# Mutations in a minibinder against dephospho-CoA kinase

The target is dephospho-CoA kinase from an Acidobacteriota bacterium.

Target sequence: MGRVVLTGGIATGKSYVLDRFTALGVPTLDADHLAHDAQAPGGPAWQAIRDYFGAEMFDERGYLDRPKLGALVFADAQAIATLNRLVHPHVRAAITTWFANLAPPTRFGVVAIPLFYEVPRTEVFDHVIVTTCQASRQLARVVARGLTEPQAQLRIDAQLTTAVKVQRADDVIWTDGTHADTDHQVEALWGALSAVTSWATRRAPNTAPRRS

Starting binder sequence: MSFLEKLKEVLKEAISILDDSDDDSDFSISYWFKELKNIVKKFWKKVNGDDEEPTDEDYRKAWIEIYEE

Folding the sequences together gives this model.
């Protein structure tokens, strides 16, 4: 079973590409929702977070209250690290279980992880796909969300550069062209990944990329 | 503008940038704060331009004042 990660910077077309893999019949998972769900009421991390941070950090719906937590986050450098320590084991387990439940004729599954290179991870993956586009295209797409150009540039600059992500990736999908151009790249990559008979295992971002 | 008032403006702008630029409102709160800190760090350097960095207590005070408004 191929364990494939899809990642990319803001506005580089990651969600579109994930949807294209789904349309080809590839099982797909969005890891952002797993972290959110793990922290939500009824989630596997909810009680541990509440035990550590206290009931006063939560709103009346039982969610962590961002304004209240922010005062702690800026006063205590360990607060975010502790929250991640409480949440990440559940996200890792959910991804591992999701891959383990994939069965023939499925050849690989794709997990979207938007901050894959920016956040330390211990999950095992075989292959990393990066979505990217030219800097001017990315800027224009972020501006289209309602930001000024300086605001959009600041948002982009908060992430690791495109060059770093491309250098680390096993494959890159360039979303500068039409949707048809993107679709052709996804289909070509789908065909190549479907033909893999032996995977080289990759660890999360503190290891160099490997060819499959 | 005072140091604290400048810091409050940087925080407000960074919060707005992050909340307005995301197409997925279900981000984990830890990812949201990690992105916020990165934006604030870069924006503070742009606005302040000197070696004077806010302390953790400066950030905490500015944050609390923003949400008491």
């Amino acid at each position: 079973m191929g364990r494939v990660v899809l990642t990319g910077g803001i506005a580089t077309g990651k969600s579109y590409v994930l949807d294209r893999f789904t349309a080809l019949g590839v099982p797909t998972l969005d890891a952002d929702h797993l972290a959110h769900d793990a922290q939500a009421p009824g989630g596997p991390a909810w009680q541990a977070i509440r035990d550590y941070f206290g009931a006063e950090m939560f709103d009346e719906r039982g969610y962590l209250d961002r304004p209240k937590l922010g005062a702690l986050v800026f006063a205590d450098a360990q607060a975010i690290a502790t929250l991640n320590r409480l949440v990440h084991p559940h996200v890792r387990a959910a991804i591992t279980t999701w891959f383990a439940n994939l069965a023939p004729p499925t050849r690989f599954g794709v997990v979207a992880i938007p901050l894959f290179y920016e956040v330390p991870r211990t999950e095992v993956f075989d292959h990393v796909i990066v979505t990217t586009c030219q800097a001017s295209r990315q800027l224009a797409r972020v501006v289209a969300r309602g930001l000024t150009e300086p605001q959009a540039q600041l948002r982009i600059d908060a992430q690791l550069t495109t060059a770093v992500k491309v250098q680390r990736a096993d494959d890159v999908i360039w979303t500068d062209g039409t949707h048809a151009d993107t679709d052709h790249q996804v289909e070509a990559l789908w065909g190549a990944l479907s033909a893999v008979t032996s995977w080289a295992t990759r660890r999360a971002p503190n290891t160099a990329p490997r060819r499959s | 503008m005072s140091f604290l008032e400048k810091l409050k403006e940087v925080l407000k702008e960074a919060i707005s940038i992050l909340d307005d630029s995301d197409d997925d409102s279900d981000f984990s709160i830890s990812y949201w704060f990690k992105e916020l800190k990165n934006i604030v760090k870069k924006f503070w350097k742009k606005v302040n331009g000197d070696d004077e960095e806010p302390t953790d207590e400066d950030y905490r005070k500015a944050w609390i004042e923003i949400y008491e408004e």

All structures here are computer models, and every effect on binding is predicted from them rather than measured.

## Step 1: D23Y/S28R/K46R

In the starting binder, our first baseline, loop residue D23 forms a salt bridge with target R145. Binder S28, in the same loop, grazes target A35, H36 and Q39, while K46 in helix 2 has no stable contact. Relative to this baseline, D23Y/S28R/K46R lowers predicted affinity.

Y23 gives up the salt bridge and rests on target H33, R28 brings positive charge close to target R121, and R46 only brushes target P150 and L154. The lost ion pair and the charge repulsion are both plausible costs, though their shares cannot be separated. The baseline stays.

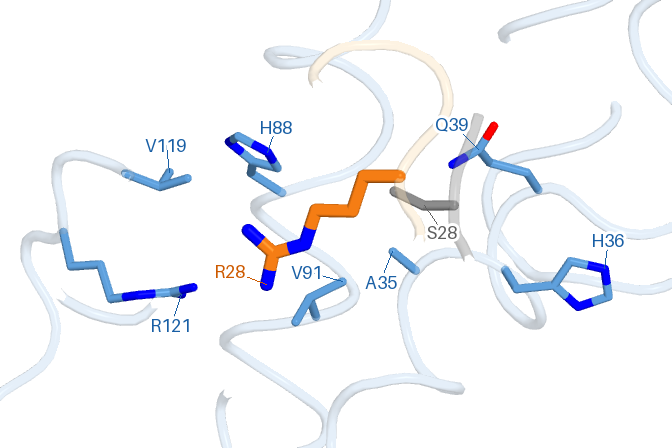
S28R near target H36, Q39 and R121, with the old side chain gray, the new one orange and target residues blue. The close-ups each come from a single predicted structure, whose polar contacts are dashed; the text follows the consensus of the predictions, so the two can differ.

## Step 2: E13Y/K42L

Binder E13 in helix 1 packs and hydrogen-bonds with target Q151, and K42 in helix 2 lies against target D157 and A158. The binder carrying E13Y/K42L is predicted to match the baseline.

Y13 loses the hydrogen bond but packs on target Q151 and L154, while L42 keeps the lysine's neighbors. Polar interactions may simply be traded for packing of similar value. Neither mutation is kept.

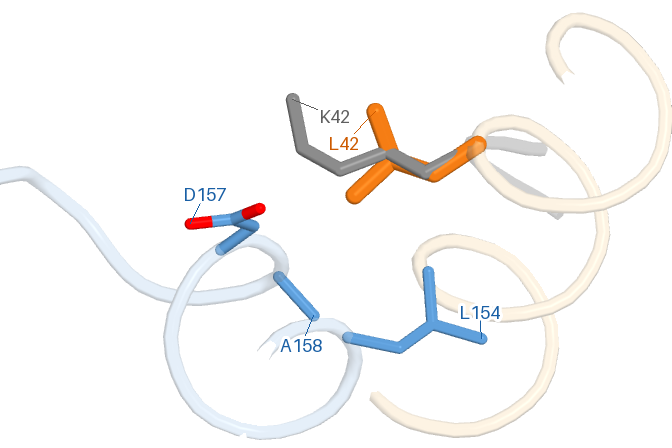
K42L beside target L154, D157 and A158.

## Step 3: F27Y

Binder loop residue F27 rests against target D32. By the prediction, F27Y probably makes no difference to binding.

The tyrosine packs on target L115 and R155 instead and hydrogen-bonds to R155, while binder S21 loses its backbone hydrogen bond to target R145. A new bond in a loop may do little more than repay the cost of shedding water. F27 remains.

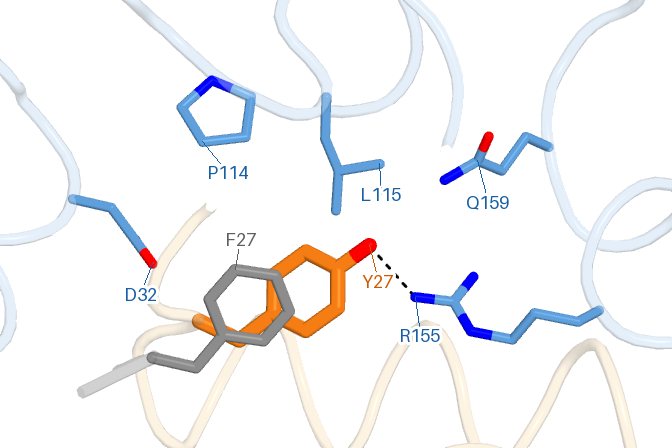
F27Y with target D32, L115 and R155.

## Step 4: D20I/S30G/K37R

Binder D20 in helix 1 makes only glancing contact with target R145 and L147. In helix 2, S30 packs on target I80 and L83 and hydrogen-bonds to N84, and K37 lies on target F74. The modelled complex with D20I/S30G/K37R is likely tighter than the baseline's.

I20 packs on target G146 and L147, and binder I17 now reaches L147 too. R37 stays on target F74 and adds a hydrogen bond to its backbone. G30 gives up most of the serine's contact, while neighboring binder I29 gains a backbone hydrogen bond to target Q39. Nonpolar cover for L147 and the arginine's longer reach could both help, but neither is tested alone. All three mutations enter the baseline.

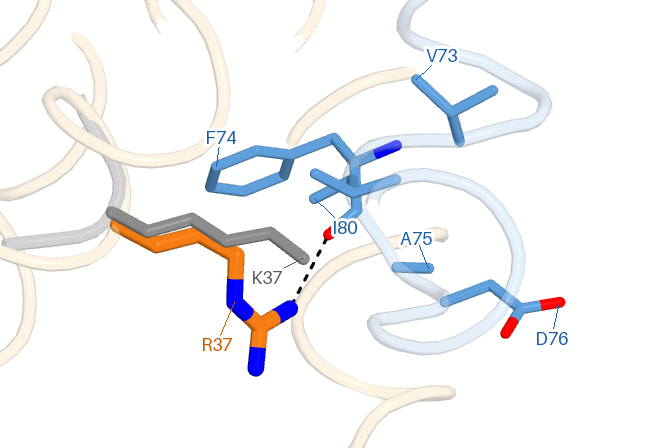
K37R beside target V73, F74 and A75.

## Step 5: R60K/Y67L

In binder helix 3, R60 sits against target A75 and Y67 against target P67. Compared with the baseline, the binder carrying R60K/Y67L shows no change in predicted affinity.

K60 only skims target A71 and A75, while L67 still packs on P67. The proline offers a nonpolar surface that leucine appears to cover about as well as an aromatic ring does. The pair is not carried forward.

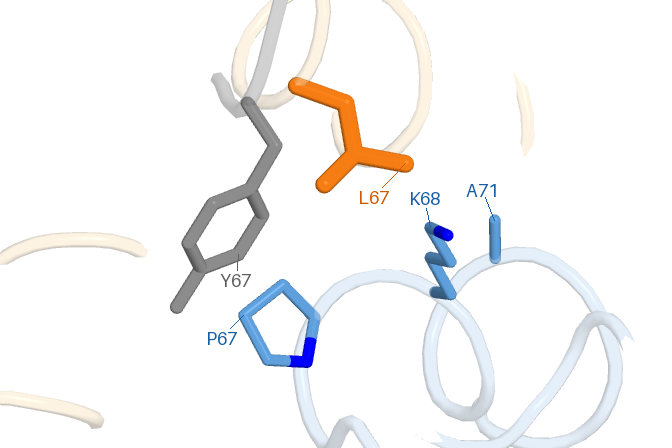
Y67L next to target P67, K68 and A71.

## Step 6: E35L

Binder E35 in helix 2 packs on target L115 and forms a salt bridge with R155. Evaluated against the target, variant E35L gives a predicted gain in affinity.

Leucine loses the salt bridge but packs on both target L115 and A158. Nearby, binder N38 hydrogen-bonds to the A158 backbone, I39 packs on A158, and I17 settles against target L154. This single mutation suggests that the site favors nonpolar packing: burying a carboxylate here may cost more than its ion pair returns. E35L joins the baseline.

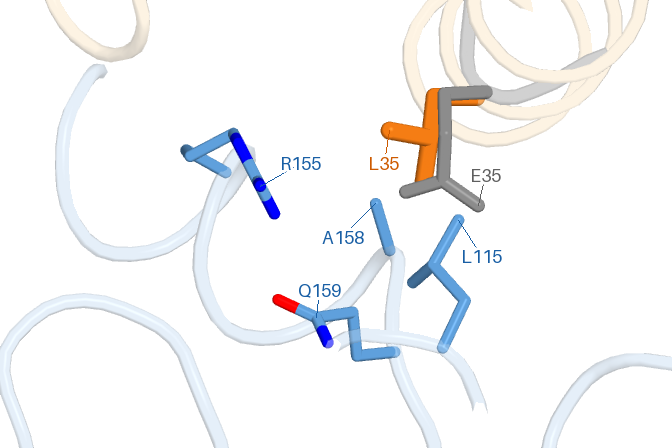
E35L among target L115, R155 and A158.

## Step 7: L18N/L35K

Binder L18 in helix 1 is only marginally in contact with target R155, and L35 packs on target L115 and A158. With the E35L design as the baseline, L18N/L35K is predicted to lower affinity.

N18 remains marginal. K35 loses the leucine's packing and puts a positive charge near target R155. That fits the preference for a nonpolar side chain inferred in step 6, although replacing L18 could also unsettle the binder's own fold. Both mutations are dropped.

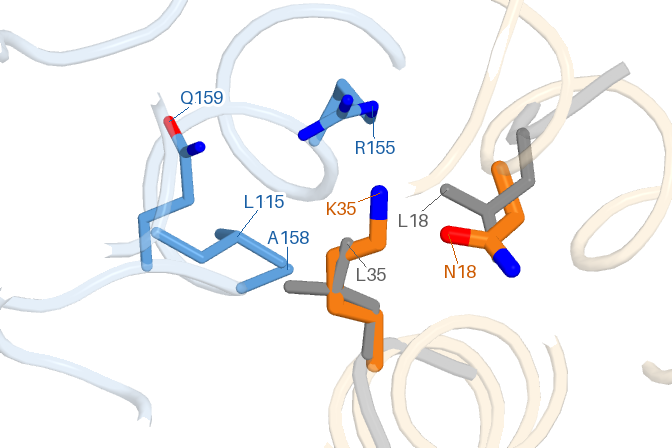
L35K and L18N with target L115, R155 and A158.

## Step 8: I17V/D22E/L36F

Binder I17 in helix 1 packs against target L147, Q151, L154 and R155. Loop residue D22 forms a salt bridge with target R155, and L36 in helix 2 touches target F74. The binder with I17V/D22E/L36F is predicted to underperform the baseline.

The shorter V17 no longer reaches target L154, and E22 lies on target R145 without the bridge to R155. F36 keeps contact with target F74, but binder L11 loses it. Each substitution is conservative, so the loss may reflect how much length and shape matter at one or more of these sites. The baseline is unchanged.

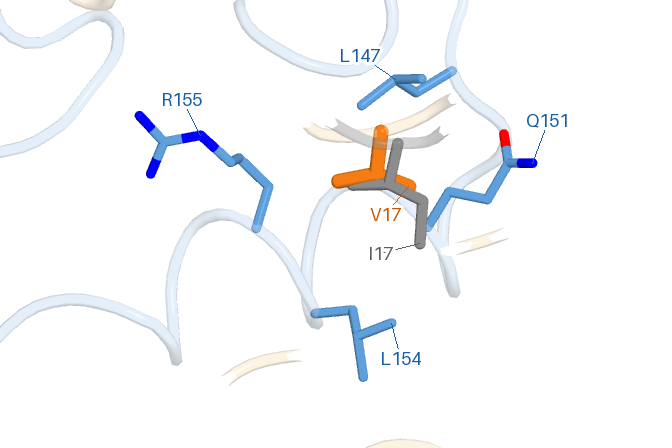
I17V against target L147, Q151, L154 and R155.

## Step 9: D19M/F33M

Binder D19 in helix 1 makes a salt bridge with target R66. F33 in helix 2 fills a nonpolar patch formed by target L69, G70, V73, F74 and I80. In the model, D19M/F33M probably impairs binding.

M19 cannot form the salt bridge and merely brushes target P67, and M33 retains only target G70 and V73. A thin, flexible methionine seems a poor substitute for a broad ring, but the missing ion pair could matter as much. Neither mutation is adopted.

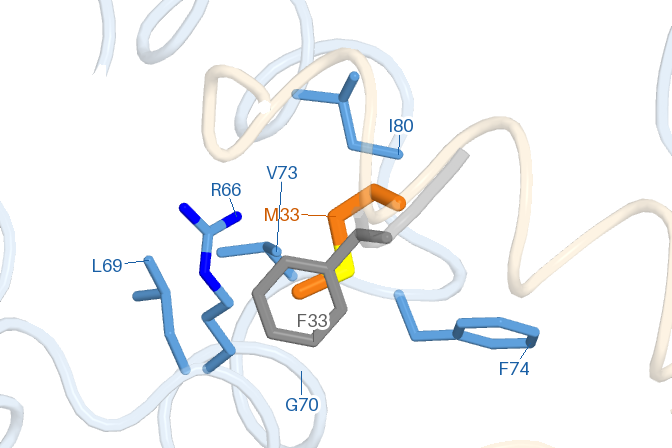
F33M over target L69, G70, V73, F74 and I80.

## Step 10: S25E/I29D/Y67Q

Binder loop residue S25 grazes target D32, and Y67 in helix 3 packs on target P67. I29 in helix 2 nestles among target Q39, L64, R66, L69 and L83, with a backbone hydrogen bond to Q39. The predicted complex with S25E/I29D/Y67Q is likely far looser than the baseline's.

D29 keeps only faint contact with target Q39 and L83, while Q67 still touches P67. E25 gains a salt bridge with target R155, but binder D22 loses its own. The likeliest cause is the charge placed in a leucine-lined pocket, though the other mutations may contribute. The set is discarded.

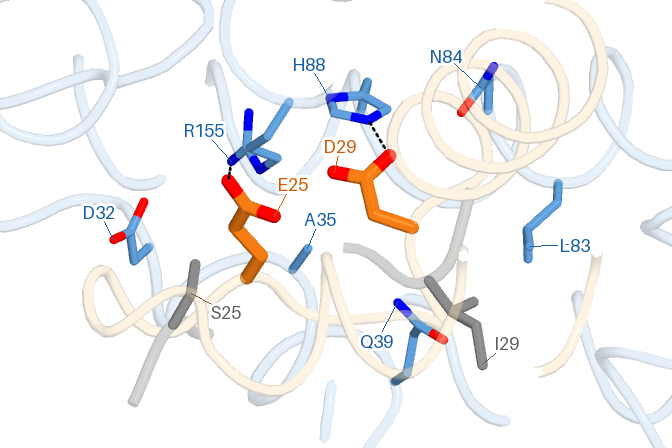
I29D and S25E with target D32, Q39, L83 and R155.

## Step 11: K46W

Binder K46 in helix 2 has no persistent contact with the target. Compared with the baseline, the binder carrying K46W shows a large loss of predicted affinity.

W46 makes no persistent contact either. Elsewhere, binder I17, I20 and D26 lose their packing on target L154, G146 and H36, respectively. These shifts do not explain a loss of this size, and an indirect effect on the binder's fold or placement is only a possibility. K46 stays.

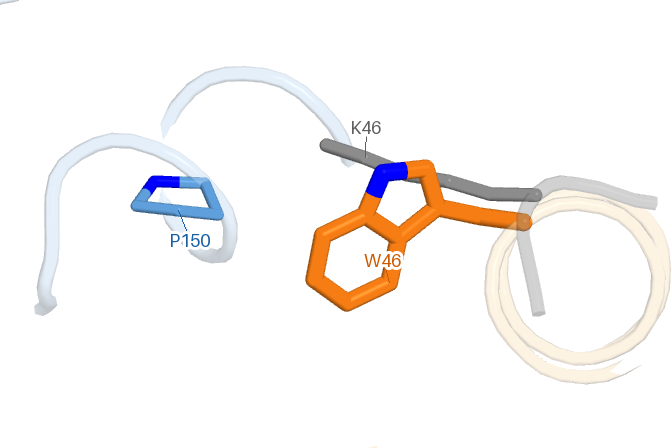
K46W with target P150.

## Step 12: W32T/R60L

Binder W32 in helix 2 packs against target R66, while R60 in helix 3 now only skims target A71 and A75. Variant W32T/R60L gives a large predicted loss in affinity.

T32 hardly reaches target R66, and L60 is as peripheral as the arginine was. The salt bridge from binder D19 to target R66 also disappears, along with the packing of binder F33 on target F74. W32T is the stronger suspect, since a tryptophan ring offers arginine a broad face and may hold it in place for D19. The baseline keeps both of its residues.

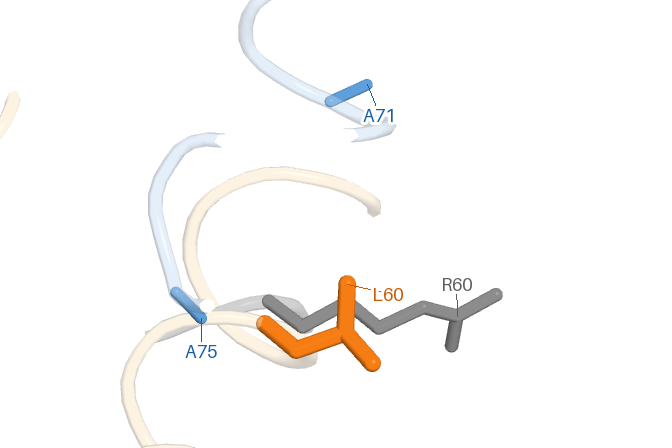
R60L near target A71 and A75.

## Step 13: I29Q/F33M

Binder I29 and F33, a turn apart in helix 2, together cover a surface that includes target L64, R66, L69, V73, F74, I80 and L83. Relative to the baseline, I29Q/F33M sharply lowers predicted affinity.

Q29 hydrogen-bonds to target R66 and still packs on L69 and L83, but loses Q39 and L64. M33 keeps target G70, V73 and I80 but loses L69 and F74, and binder D19 again loses its bridge to target R66. Together with steps 9 and 10, this suggests that the surface needs well-fitted nonpolar side chains, although neither position is changed alone. The pair is set aside.

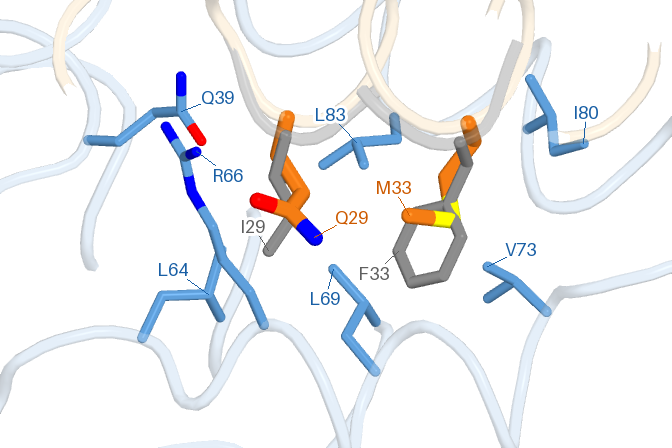
I29Q and F33M with target L64, R66, L69, V73, I80 and L83.

## Step 14: Y31E/Y59K

Binder Y31 in helix 2 packs on target N84, H88, L115 and V119, and Y59 in helix 3 rests on target F74. The binder carrying Y31E/Y59K is predicted to outperform the baseline.

E31 hydrogen-bonds to target H88, makes a backbone hydrogen bond to N84, and still packs on H88, L115 and V119. K59 lies along target F74 and A75, and binder D24 gains a salt bridge with target R66. Both new side chains seem able to pack through their carbon segments, with glutamate also suiting the polar histidine. The benefit cannot be assigned to either, and both enter the baseline.

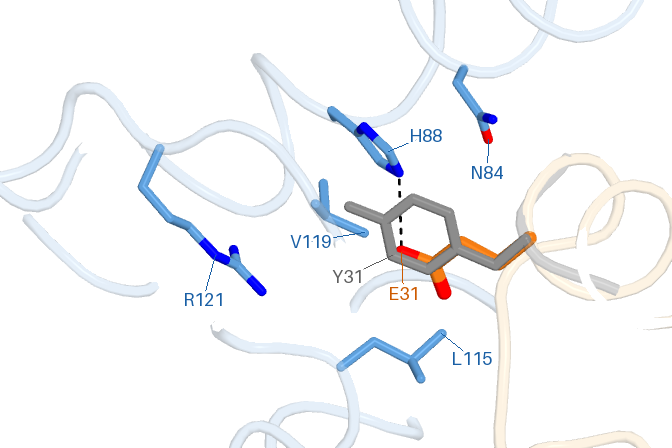
Y31E among target N84, H88, L115, V119 and R121.

## Step 15: D56E

Binder D56 in helix 3 sits against target A75. D56E probably leaves predicted binding unchanged.

E56 touches the same alanine, while binder R37, V40 and K59 lose contact with target A77, F74 and A75, respectively. The longer acid finds no new partner, and those lost contacts appear to count for little. D56 is retained.

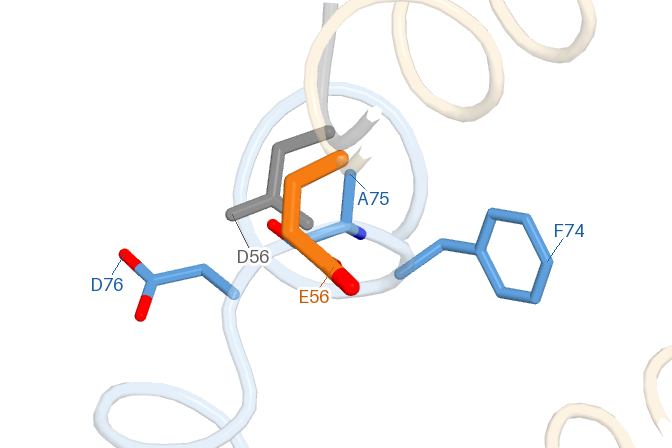
D56E beside target F74, A75 and D76.

## Step 16: S21A

Binder S21 in helix 1 packs on target R155 and makes a backbone hydrogen bond to R145. The modelled complex with S21A is likely no different in strength from the baseline's.

Alanine preserves both interactions, so the serine hydroxyl seems dispensable. The bridge from binder D24 to target R66 is lost without an evident penalty. S21A is not kept.

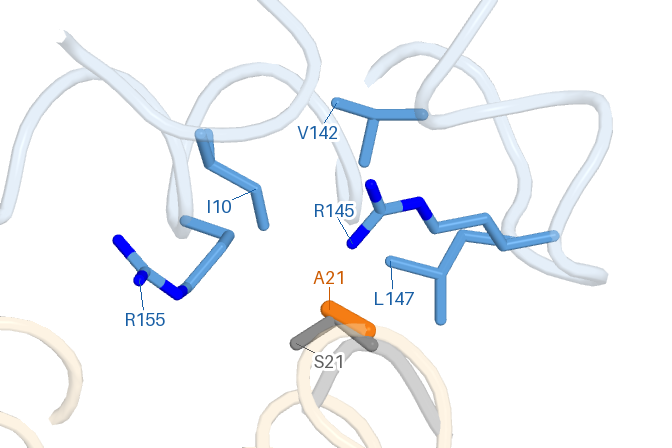
S21A near target R145, L147 and R155.

## Step 17: S28A/D56E

Binder loop residue S28 now hydrogen-bonds to target N84, and D56 in helix 3 packs on target A75. In comparison to the baseline, S28A/D56E shows no change in predicted affinity.

A28 makes only light contacts around target Q39, N84 and H88, and E56 stays on A75. Binder E31 picks up a further hydrogen bond to target N84, perhaps replacing the serine's. Since D56E alone is neutral, S28A appears tolerated too. The baseline holds.

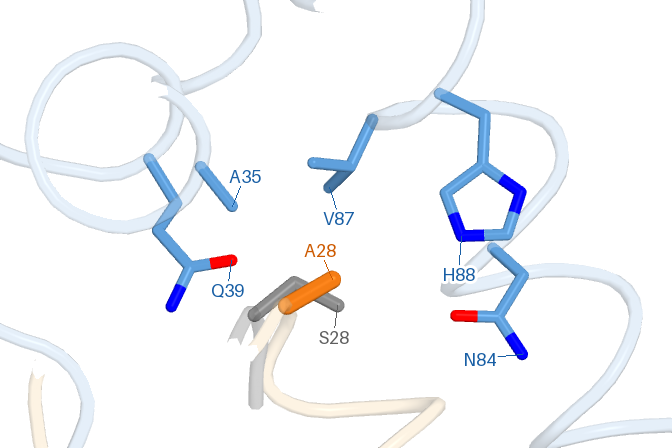
S28A among target A35, Q39, N84, V87 and H88.

## Step 18: R60A

Binder R60 in helix 3 lightly brushes target A71 and A75. Variant R60A gives no predicted change in affinity.

A60 keeps only a faint contact with target A75. Removing most of the side chain without effect suggests that this position contributes little, which also points toward W32T as the cause of the loss in step 12. R60A is not adopted.

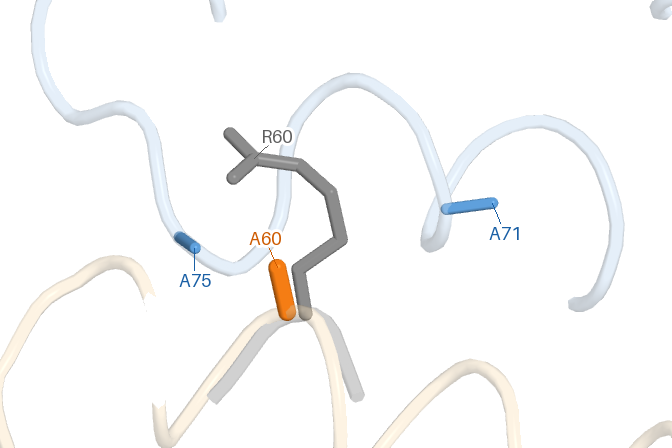
R60A near target A71 and A75.

## The final design

The best design is the baseline from step 14, carrying D20I/S30G/Y31E/E35L/K37R/Y59K. It is predicted to bind far better than the starting binder, and its interface is modelled with confidence.

Final binder sequence: MSFLEKLKEVLKEAISILDISDDDSDFSIGEWFKLLRNIVKKFWKKVNGDDEEPTDEDKRKAWIEIYEE

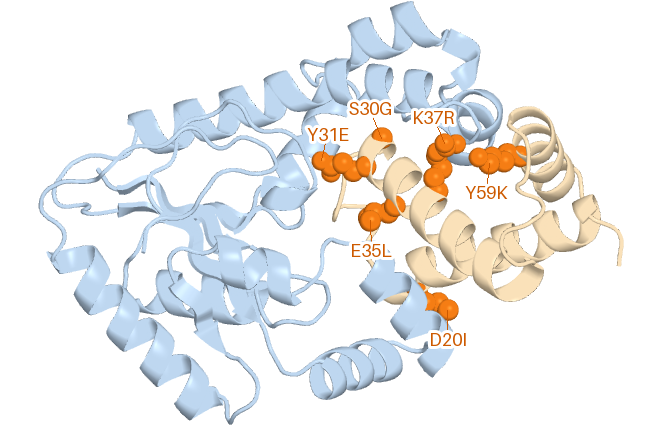
The whole final complex, with the target pale blue, the binder pale orange and side chains that differ from the start as orange spheres.

## What this target wants from a binder

The predictions favor a nonpolar center on binder helix 2. Isoleucine at 29 fits among target L64, L69 and L83, and phenylalanine at 33 covers the surface from target L69 to I80. Leucine at 35, beside target A158, is the one gain traced to a single mutation. In helix 1, the favored designs place I17 and I20 against target L147, with I17 also reaching L154.

Around this center, the predictions favor side chains matched to specific partners, though these are only tested in combination. Binder W32 and D19 engage target R66, D22 pairs with target R155, and E31 hydrogen-bonds to target H88. Binder R37 and K59 lie along target F74, which binder L11, L36, V40 and W63 also surround.

The modelled results argue against polar replacements at binder 29, methionine at 33, a small residue at 32, and positive charge at 28 or 35, near target R121 and R155. They also disfavor tryptophan at 46, for reasons the contacts leave unclear. There appears to be more freedom at binder 13, 21, 27, 42, 56 and 60, and an added hydrogen bond or salt bridge does not by itself predict tighter binding.